A nanobody against a bacterial pterin kinase, one change at a time

How does a small protein hold on to a surface that is greasy in the middle and charged around the rim? That is the problem at this site on 2-amino-4-hydroxy-6-hydroxymethyldihydropteridine diphosphokinase, a bacterial enzyme of folate synthesis. The binder is a nanobody, which reaches its target mainly through three loops, CDR1, CDR2 and CDR3. Every structure and every outcome here is computed, not measured in a laboratory.

Target sequence: MRYAISLGSNDKSGEYLKKAIDALKKSGEIEKVSPVYETEPFETPCTENFLNACIILKTGMRPAELLDFTQGIERSLGRTSKGDKACRTIDIDILLAMDTIFYSRNLRIPHPELHRRGFFLVPLSDIAGGWIDPLTGKRIKELVEDLGNTGGIWKTGISLE

Starting binder sequence: DVQLVESGGGSVQAGGSLRLSCAASGKTSSIRMMGWFRQAPGKEREGVAAGMTTDPYRYYADSVKGRFTVSLDNAENTVYLQMNSLKPEDTALYYCAAFAFDSDGTALTRTGVYWGQGTQVTVSS

Modelled complex:
């Protein structure tokens, strides 16, 4: 199964994103990695900008197994990032499982906010612009165009490869 | 083998309301999600609204949120779309869709999606 996965962190060094990618390699093959973008914070108590990137992960894990795995990474990196109440986050969101729909109490694919969030769509369009969101019926490239203004999102020079 | 029959389309003036319905028949036991897509002239088909049969979760396109309500009657295998405050840009052919899930009820099957024939909605200014 191929998954489109979003990585986000307010650690501007990019080390949290790199650590998340290294951990995800234990679950399968990372086929593609997007550029890293800097994005303005959205609905978060943190005031610092975020780094965002997307990957394509090929894995034998089913959606529920992958969620457990990604949540384990988030908890592990979150614990190691906790200085003293530092506002440091690592978010790993499953955006798409190719063109399928998965639904359970704890996991929804496509991600319910995918079509509304530039920090999901902009990096994803670089590596999966032709993928179709089965709920909207639109290609990721079209969803980016539908957003229009993506102010507050700009590409960085950080490499995760 | 699932068949979908839409009804309730028609012509209405801007600001008006319409209610679409779609009844599923046949081998419906695997259907866990039903919804609506639309296609306006010269545009690609787009998702409008959808709902799960086992959960109150509902999806809405941003363009219709707050104006349209999707609802399901599981006993009748029927999905409805209440369309309020209609605008000329809502003019389209509206398709019912039914989504077949695996035996666990958690993932879309390979056969995926069943489609209705479509019902026309026309909103005049």
């Amino acid at each position: 199964m191929r998954y489109a996965i979003s990585l986000g962190s307010n650690d501007k060094s990019g080390e949290y994103l790199k650590k998340a990618i290294d951990a995800l390699k234990k679950s399968g093959e990372i086929e593609k990695v997007s550029p890293v973008y800097e994005t303005e914070p959205f609905e978060t108590p943190c005031t610092e900008n975020f780094l965002n990137a997307c990957i394509i992960l090929k894995t034998g894990m089913r959606p529920a197994e992958l969620l457990d795995f990604t949540q384990g990474i988030e908890r592990s990196l979150g614990r190691t990032s906790k200085g003293d109440k530092a506002c440091r986050t690592i978010d790993i969101d499953i955006l798409l499982a190719m063109d399928t729909i998965f639904y359970s109490r704890n996991l929804r694919i496509p991600h319910p906010e995918l079509h509304r969030r530039g920090f999901f769509l902009v990096p994803l369009s670089d590596i999966a612009g032709g993928w179709i969101d089965p709920l909207t019926g639109k290609r990721i490239k079209e969803l980016v165009e539908d957003l229009g203004n993506t102010g507050g999102i700009w590409k960085t020079g950080i490499s995760l490869e | 083998d699932v068949q979908l029959v839409e009804s309730g389309g028609g012509s209405v003036q801007a600001g008006g309301s319409l209610r679409l319905s779609c009844a599923a028949s046949g081998k419906t036991s695997s259907i866990r999600m039903m919804g609506w897509f639309r296609q306006a002239p010269g545009k690609e088909r787009e998702g409008v609204a959808a709902g799960m049969t086992t959960d109150p979760y509902r999806y809405y396109a941003d363009s219709v949120k707050g104006r349209f309500t999707v609802s399901l009657d599981n006993a009748e295998n029927t999905v409805y779309l209440q369309m309020n405050s209609l605008k000329p840009e809502d003019t389209a052919l509206y398709y019912c869709a039914a989504f077949a899930f695996d035996s666990d009820g958690t993932a879309l099957t390979r056969t995926g999606v069943y489609w209705g024939q479509g019902t026309q909605v026309t909103v005049s200014s």

Numbers run sequentially along each chain, not by an antibody scheme. On the target, the strand from T100 to S104 offers backbone for hydrogen bonds and the side chains of I101, F102 and Y103. Around it lie positive R62, R108, R116 and K138, and negative D99 and E142. Each design below is compared with the reference, the best design so far, which at first is the starting binder.

Q: What happens to binding of the target when the binder carries P56->G + A107->V? In CDR2, P56 has no steady target contact. In CDR3, A107 only grazes the target's I101 and F102.

A: Binding probably improves, by a large margin. V107 now packs against target I101 and shares a backbone hydrogen bond with it. Elsewhere, binder F101 reaches target Y103, while M33 loses L135. A larger nonpolar side chain plausibly suits I101, but G56 arrived too, so the credit is shared. Both changes enter the reference.

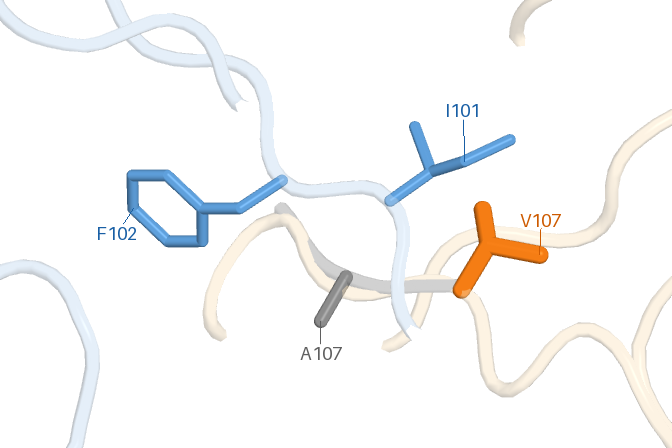
A107->V in close-up, old side chain gray, new one orange, and the target's I101 and F102 blue. Each close-up shows one of several predicted models, with close polar atoms joined by dashes; only those that persist from model to model count as bonds in the text.

Q: Does F101->M + D104->G leave the binding affinity of the binder intact? Both sit in CDR3. F101 rests on the target's I101 and Y103, and D104 forms a salt bridge with its R62.

A: No, the predicted affinity drops far below the reference. The model finds no dependable placement, so there are no new contacts to read. The pair gives up an aromatic ring and a negative charge, and either loss could matter. The reference stays.

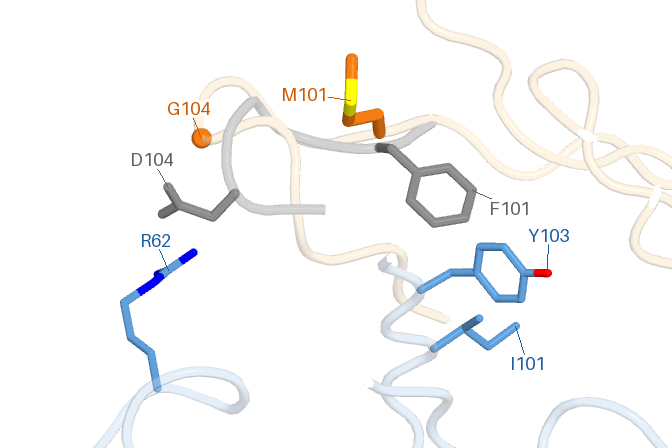
F101->M and D104->G, with the target's R62, I101 and Y103.

Q: I'm planning to introduce Y57->N + F99->L. What happens to binding? Y57, in CDR2, lies against the target's Y103 and R108. F99, in CDR3, covers its I101.

A: Binding is expected to decrease, and by a lot. Again no trustworthy pose emerges. Both changes remove a ring from the interface, which is a likely reason, though the two can't be separated. The reference is unchanged.

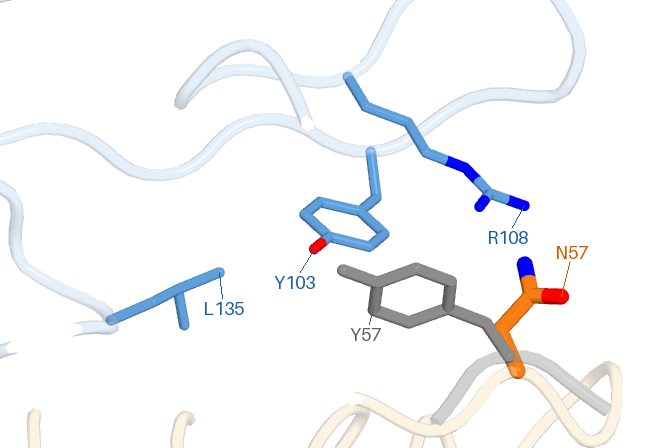
Y57->N laid onto the earlier pose, with the target's Y103, R108 and L135.

Q: What happens to binding of the target when the binder carries R32->L + G105->E? R32, in CDR1, just brushes target Y103. G105, in CDR3, has a backbone hydrogen bond with that same Y103.

A: Binding probably deteriorates badly, with no reliable complex to inspect. Glutamate puts bulk and charge where glycine had no side chain, which may disturb the fit. R32->L could contribute as well. We keep the reference.

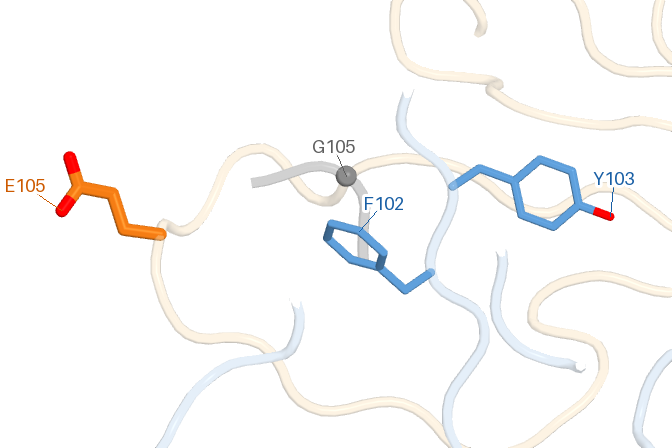
G105->E laid onto the earlier pose, with the target's F102 and Y103.

Q: Does R32->N + F101->I leave the binding affinity of the binder intact? R32 has its faint touch on target Y103, and F101 packs against I101 and Y103.

A: No, affinity is predicted to fall a long way. The model offers no firm pose. Isoleucine is nonpolar, as phenylalanine is, but has no ring to set against Y103, and that may be the cost. R32->N shares the doubt. The reference holds.

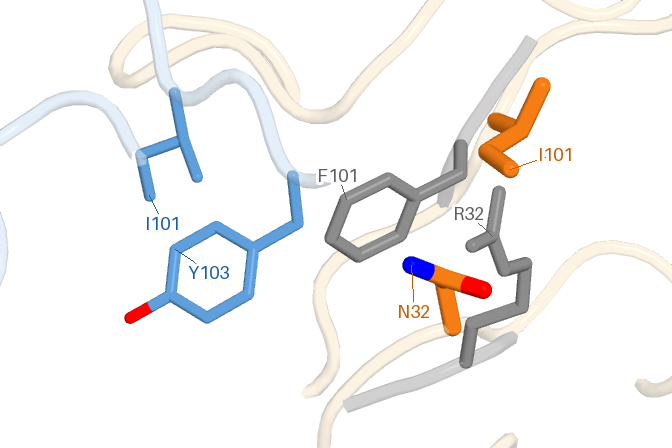
R32->N and F101->I laid onto the earlier pose, with the target's I101 and Y103.

Q: I'm planning to introduce M52->I + Y59->S. What happens to binding? Both are in CDR2. M52 packs on target Y103, and Y59 on T136.

A: Binding decreases sharply in the prediction, and the new contacts can't be resolved. Serine is much smaller than tyrosine and probably fills less of the space near T136. What isoleucine does at 52 can't be told apart from that. The reference remains.

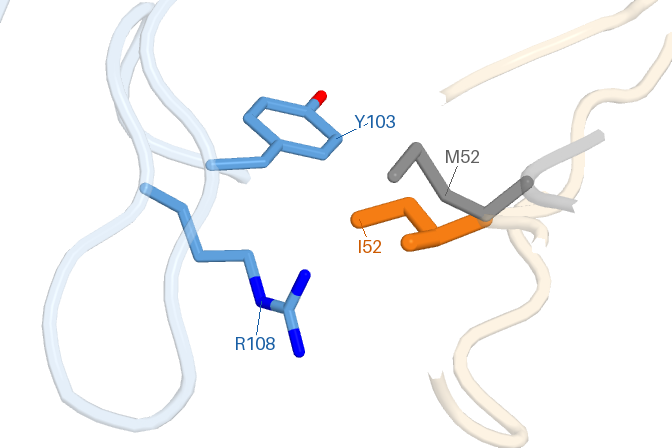
M52->I in close-up, with the target's Y103 and R108.

Q: What happens to binding of the target when the binder carries Y57->R + F101->I? Y57 lies on target Y103 and R108, and F101 on I101 and Y103.

A: Binding probably deteriorates, again by a wide margin, with no confident placement. Two rings go at once, and arginine brings a positive charge towards target R108, which is also positive. Any of these could be to blame. The reference stands.

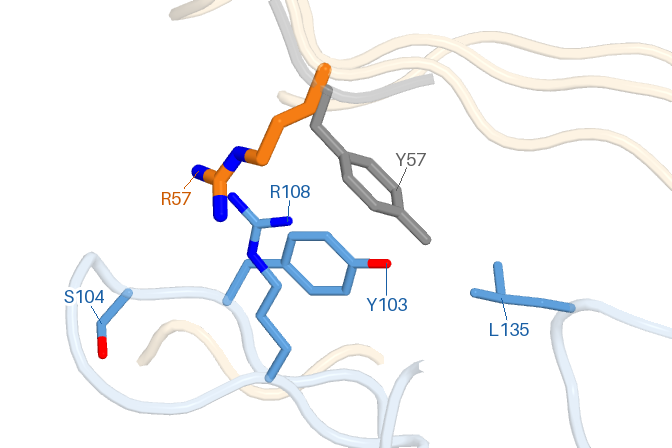
Y57->R laid onto the earlier pose, with the target's Y103, S104, R108 and L135.

Q: Does D55->E + Y57->D leave the binding affinity of the binder intact? D55, in CDR2, forms a salt bridge with target R108, and Y57 packs on R108 and Y103.

A: No, the modelled affinity drops steeply, and no pose can be trusted. Here position 57 gains a negative charge near R108, yet the pair still fares poorly. Perhaps charge doesn't replace the ring, although the longer glutamate at 55 may also hurt. The reference is kept.

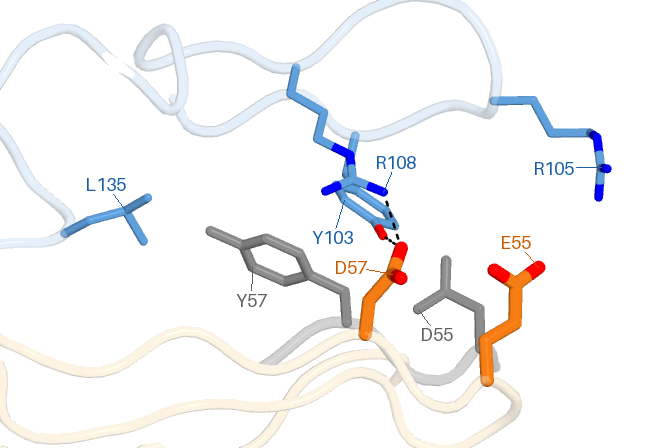
D55->E and Y57->D, with the target's Y103, R105, R108 and L135.

Q: I'm planning to introduce Y57->L + G105->A. What happens to binding? Y57 covers target Y103 and R108, and G105 has its backbone hydrogen bond with Y103.

A: Binding is predicted to decrease greatly, without a settled complex. Leucine is greasy but not aromatic, so once more the missing ring is a fair suspect. Alanine at 105 is a small addition, but it isn't cleared. The reference doesn't move.

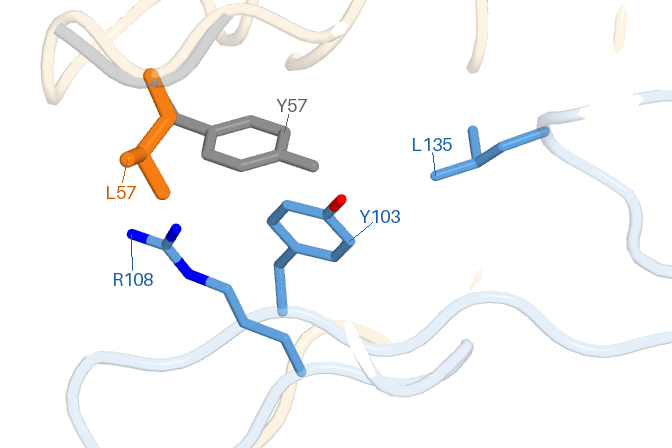
Y57->L laid onto the earlier pose, with the target's Y103, R108 and L135.

Q: What happens to binding of the target when the binder carries Y59->H + G105->N? Y59 packs on target T136, and G105 makes the backbone hydrogen bond with Y103.

A: Binding probably improves, plainly though not hugely. H59 now packs on the target's H115 and L135. N105 keeps the backbone bond and adds contact with F102. T109 loses its backbone bond with D99. The added contacts may explain the gain, but the two changes can't be ranked. Both join the reference.

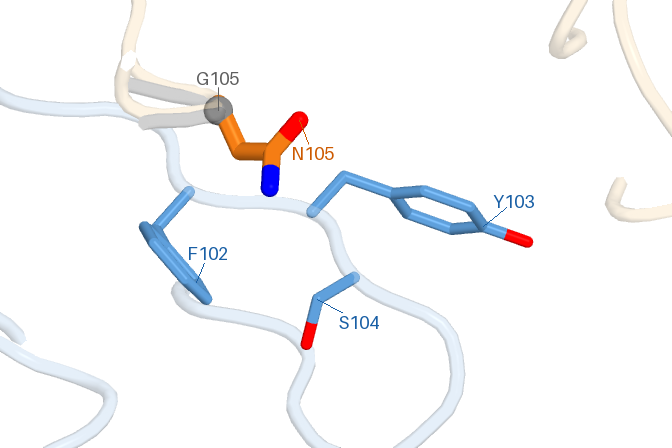
G105->N in close-up, with the target's F102, Y103 and S104.

Q: Does N105->M leave the binding affinity of the binder intact? N105 packs on target F102 and has a backbone hydrogen bond with Y103.

A: No, affinity is expected to drop, and by a lot. M105 keeps the backbone bond but loses F102. This change stands alone, so the fall belongs to it. Trading a polar side chain for a nonpolar one is a possible cause. N105 stays in the reference.

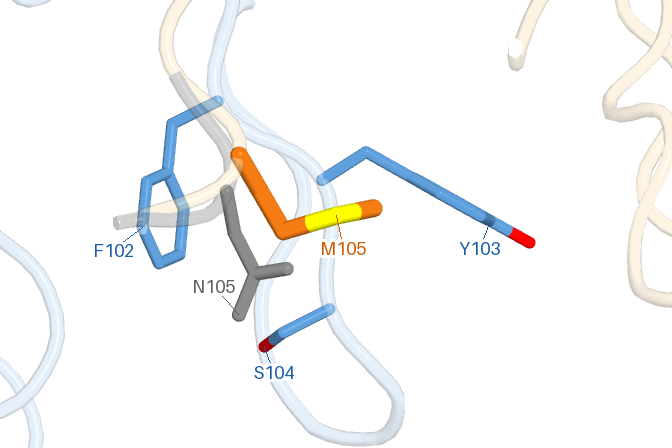
N105->M in close-up, with the target's F102, Y103 and S104.

Q: I'm planning to introduce T106->F + V107->W. What happens to binding? T106 lightly touches the target's T100, I101 and F102. V107 packs on I101 and pairs with its backbone.

A: Binding is predicted to decrease heavily, and no pose is dependable. Two large rings replace two modest side chains, so crowding against the strand is plausible. Which one matters more is unknown. The reference is untouched.

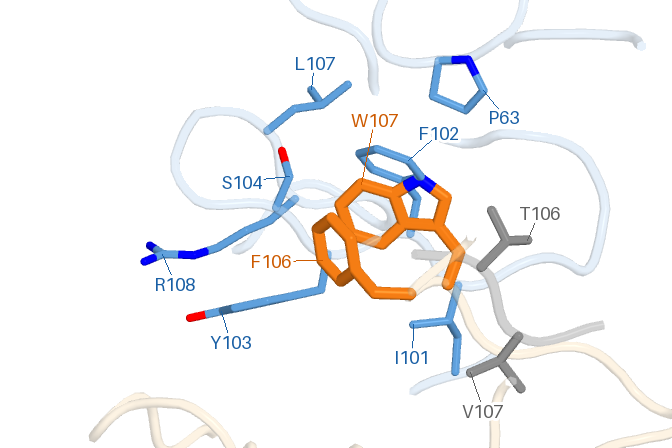
T106->F and V107->W laid onto the earlier pose, with the target's P63, I101, F102, Y103, S104, L107 and R108.

Q: What happens to binding of the target when the binder carries F101->Q + D104->G? F101 packs on target I101 and Y103, and D104 bridges to R62.

A: Binding probably deteriorates a great deal, with no clear interface to describe. Glutamine is polar and has no ring, a likely mismatch for I101. Glycine also gives up the charge facing R62, so the cause stays open. The reference continues.

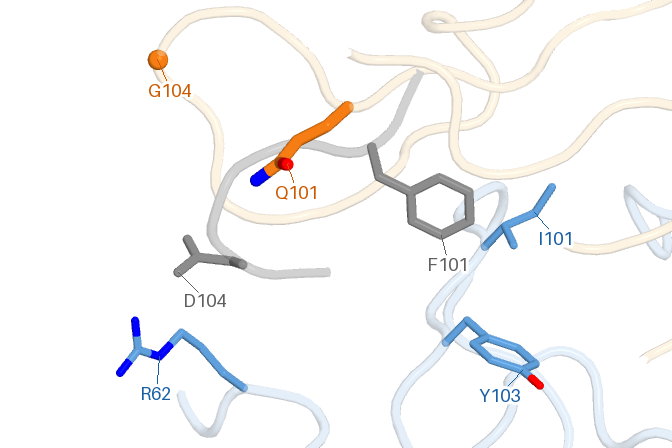
F101->Q and D104->G laid onto the earlier pose, with the target's R62, I101 and Y103.

Q: Does M33->F + D104->R leave the binding affinity of the binder intact? M33, in CDR1, only skims target L135, while D104 holds its salt bridge with R62.

A: No, the predicted affinity drops far down, and the complex isn't placed with confidence. Arginine at 104 would set positive against positive R62, a probable penalty. The part played by F33 is unclear. The reference survives.

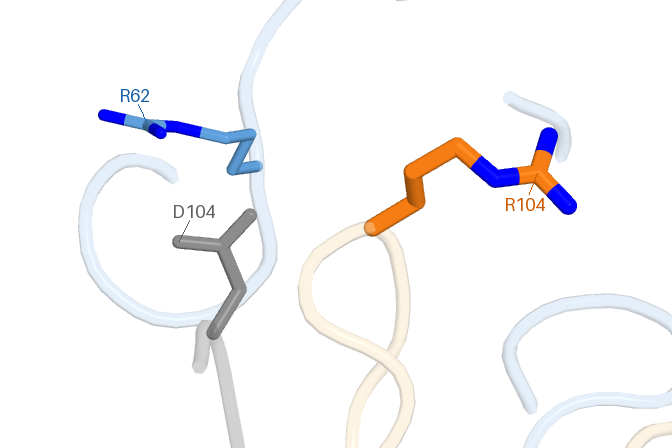
D104->R laid onto the earlier pose, with the target's R62.

Q: I'm planning to introduce L108->N. What happens to binding? L108, in CDR3, has only a slight contact with target T100.

A: Binding is predicted to increase, a plain gain. N108 lightly touches D99. Nearby, T109 forms a backbone hydrogen bond with D99 and packs on T100 and P134, while D62 loses its salt bridge with R116. Leucine had little greasy contact to lose, and a polar side chain may sit better beside D99. With one change made, the credit is its own. N108 enters the reference.

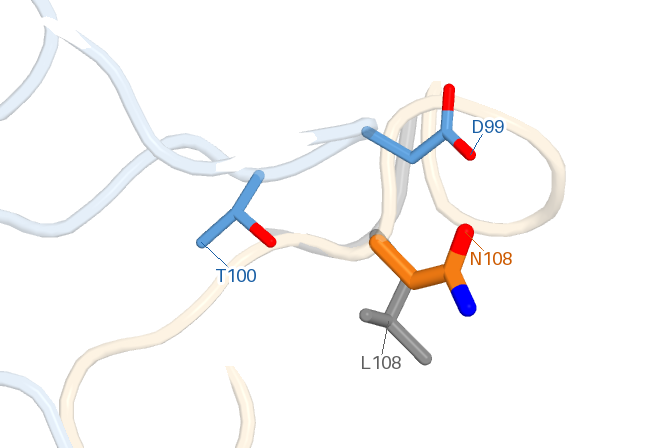
L108->N in close-up, with the target's D99 and T100.

Q: What happens to binding of the target when the binder carries N105->V + T109->Y? N105 packs on target F102 and has its backbone bond with Y103. T109 bonds to D99 through both backbone and side chain, and touches T100, I101 and P134.

A: Binding probably deteriorates severely. V105 keeps both of its contacts. Y109 keeps the backbone bond and P134, but loses the side-chain bond and its packing on D99, T100 and I101. Tyrosine may be too large here. That points towards 109 without proving it. The reference stays.

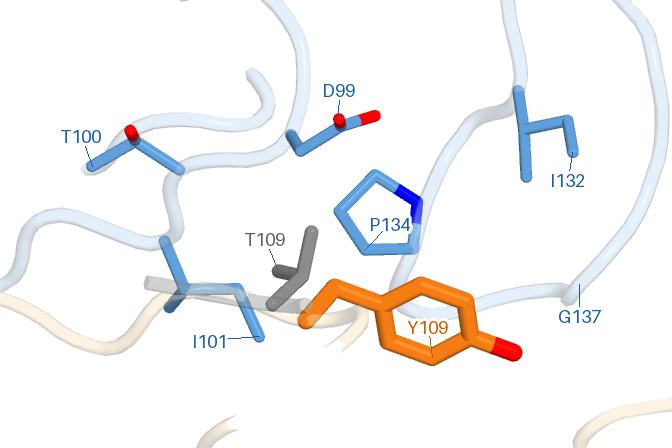
T109->Y in close-up, with the target's D99, T100, I101, I132, P134 and G137.

Q: Does M33->W leave the binding affinity of the binder intact? M33 barely meets target L135.

A: No, affinity is predicted to drop, by a large amount. W33 actually packs on L135, while E46 loses its packing on K138. These contacts don't account for so large a fall; tryptophan's bulk is only a guess. M33 is retained.

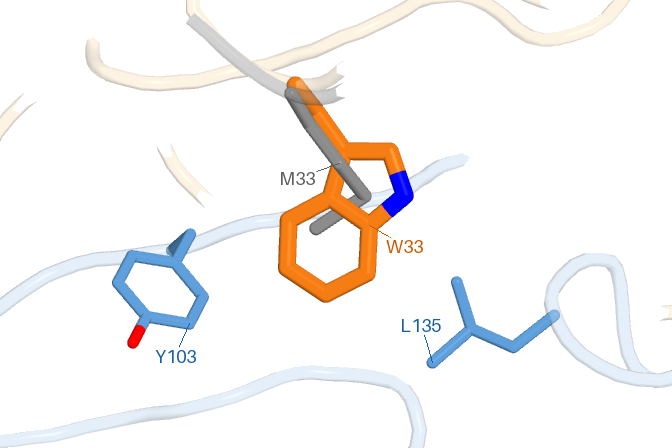
M33->W in close-up, with the target's Y103 and L135.

So the best design is the reference that carries G56, H59, N105, V107 and N108, predicted to bind far better than the starting binder.

Best binder sequence: DVQLVESGGGSVQAGGSLRLSCAASGKTSSIRMMGWFRQAPGKEREGVAAGMTTDGYRHYADSVKGRFTVSLDNAENTVYLQMNSLKPEDTALYYCAAFAFDSDNTVNTRTGVYWGQGTQVTVSS

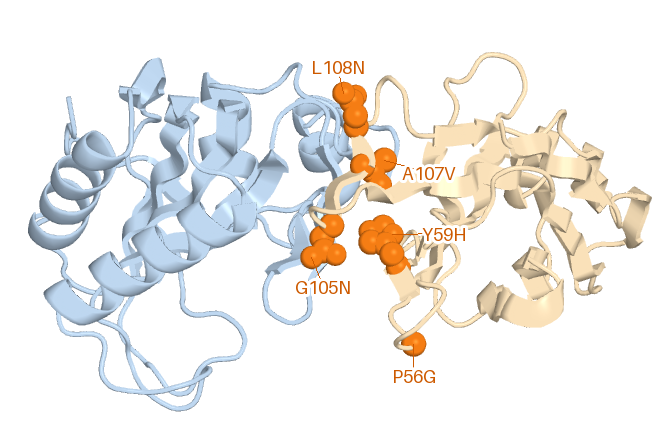
The whole complex, target pale blue and binder pale orange, with the side chains that differ from the start as orange spheres.

What does this target want from a binder, then? The predictions favor a CDR3 that pairs with the strand's backbone: N105 with target Y103, V107 with I101, T109 with D99. They favor rings at F101 and Y57, where every replacement tried fares far worse, though always alongside a second change. F99 probably belongs with them, on one paired test.

At 107, a mid-sized nonpolar side chain looks suitable. At 105, asparagine is clearly preferred to methionine. At 108, polar asparagine is preferred to leucine. H59 fits near H115 and L135, and small T109 suits D99. A negative charge at D104, facing R62 in earlier references, seems worth keeping, and so does D55, which contacts Y103.

What to avoid? Tryptophan at 33 is disfavored on its own. Large rings at 106, 107 and 109, and charge at 105, look risky, but those tests were paired. Whether any of these designs really binds is still unknown.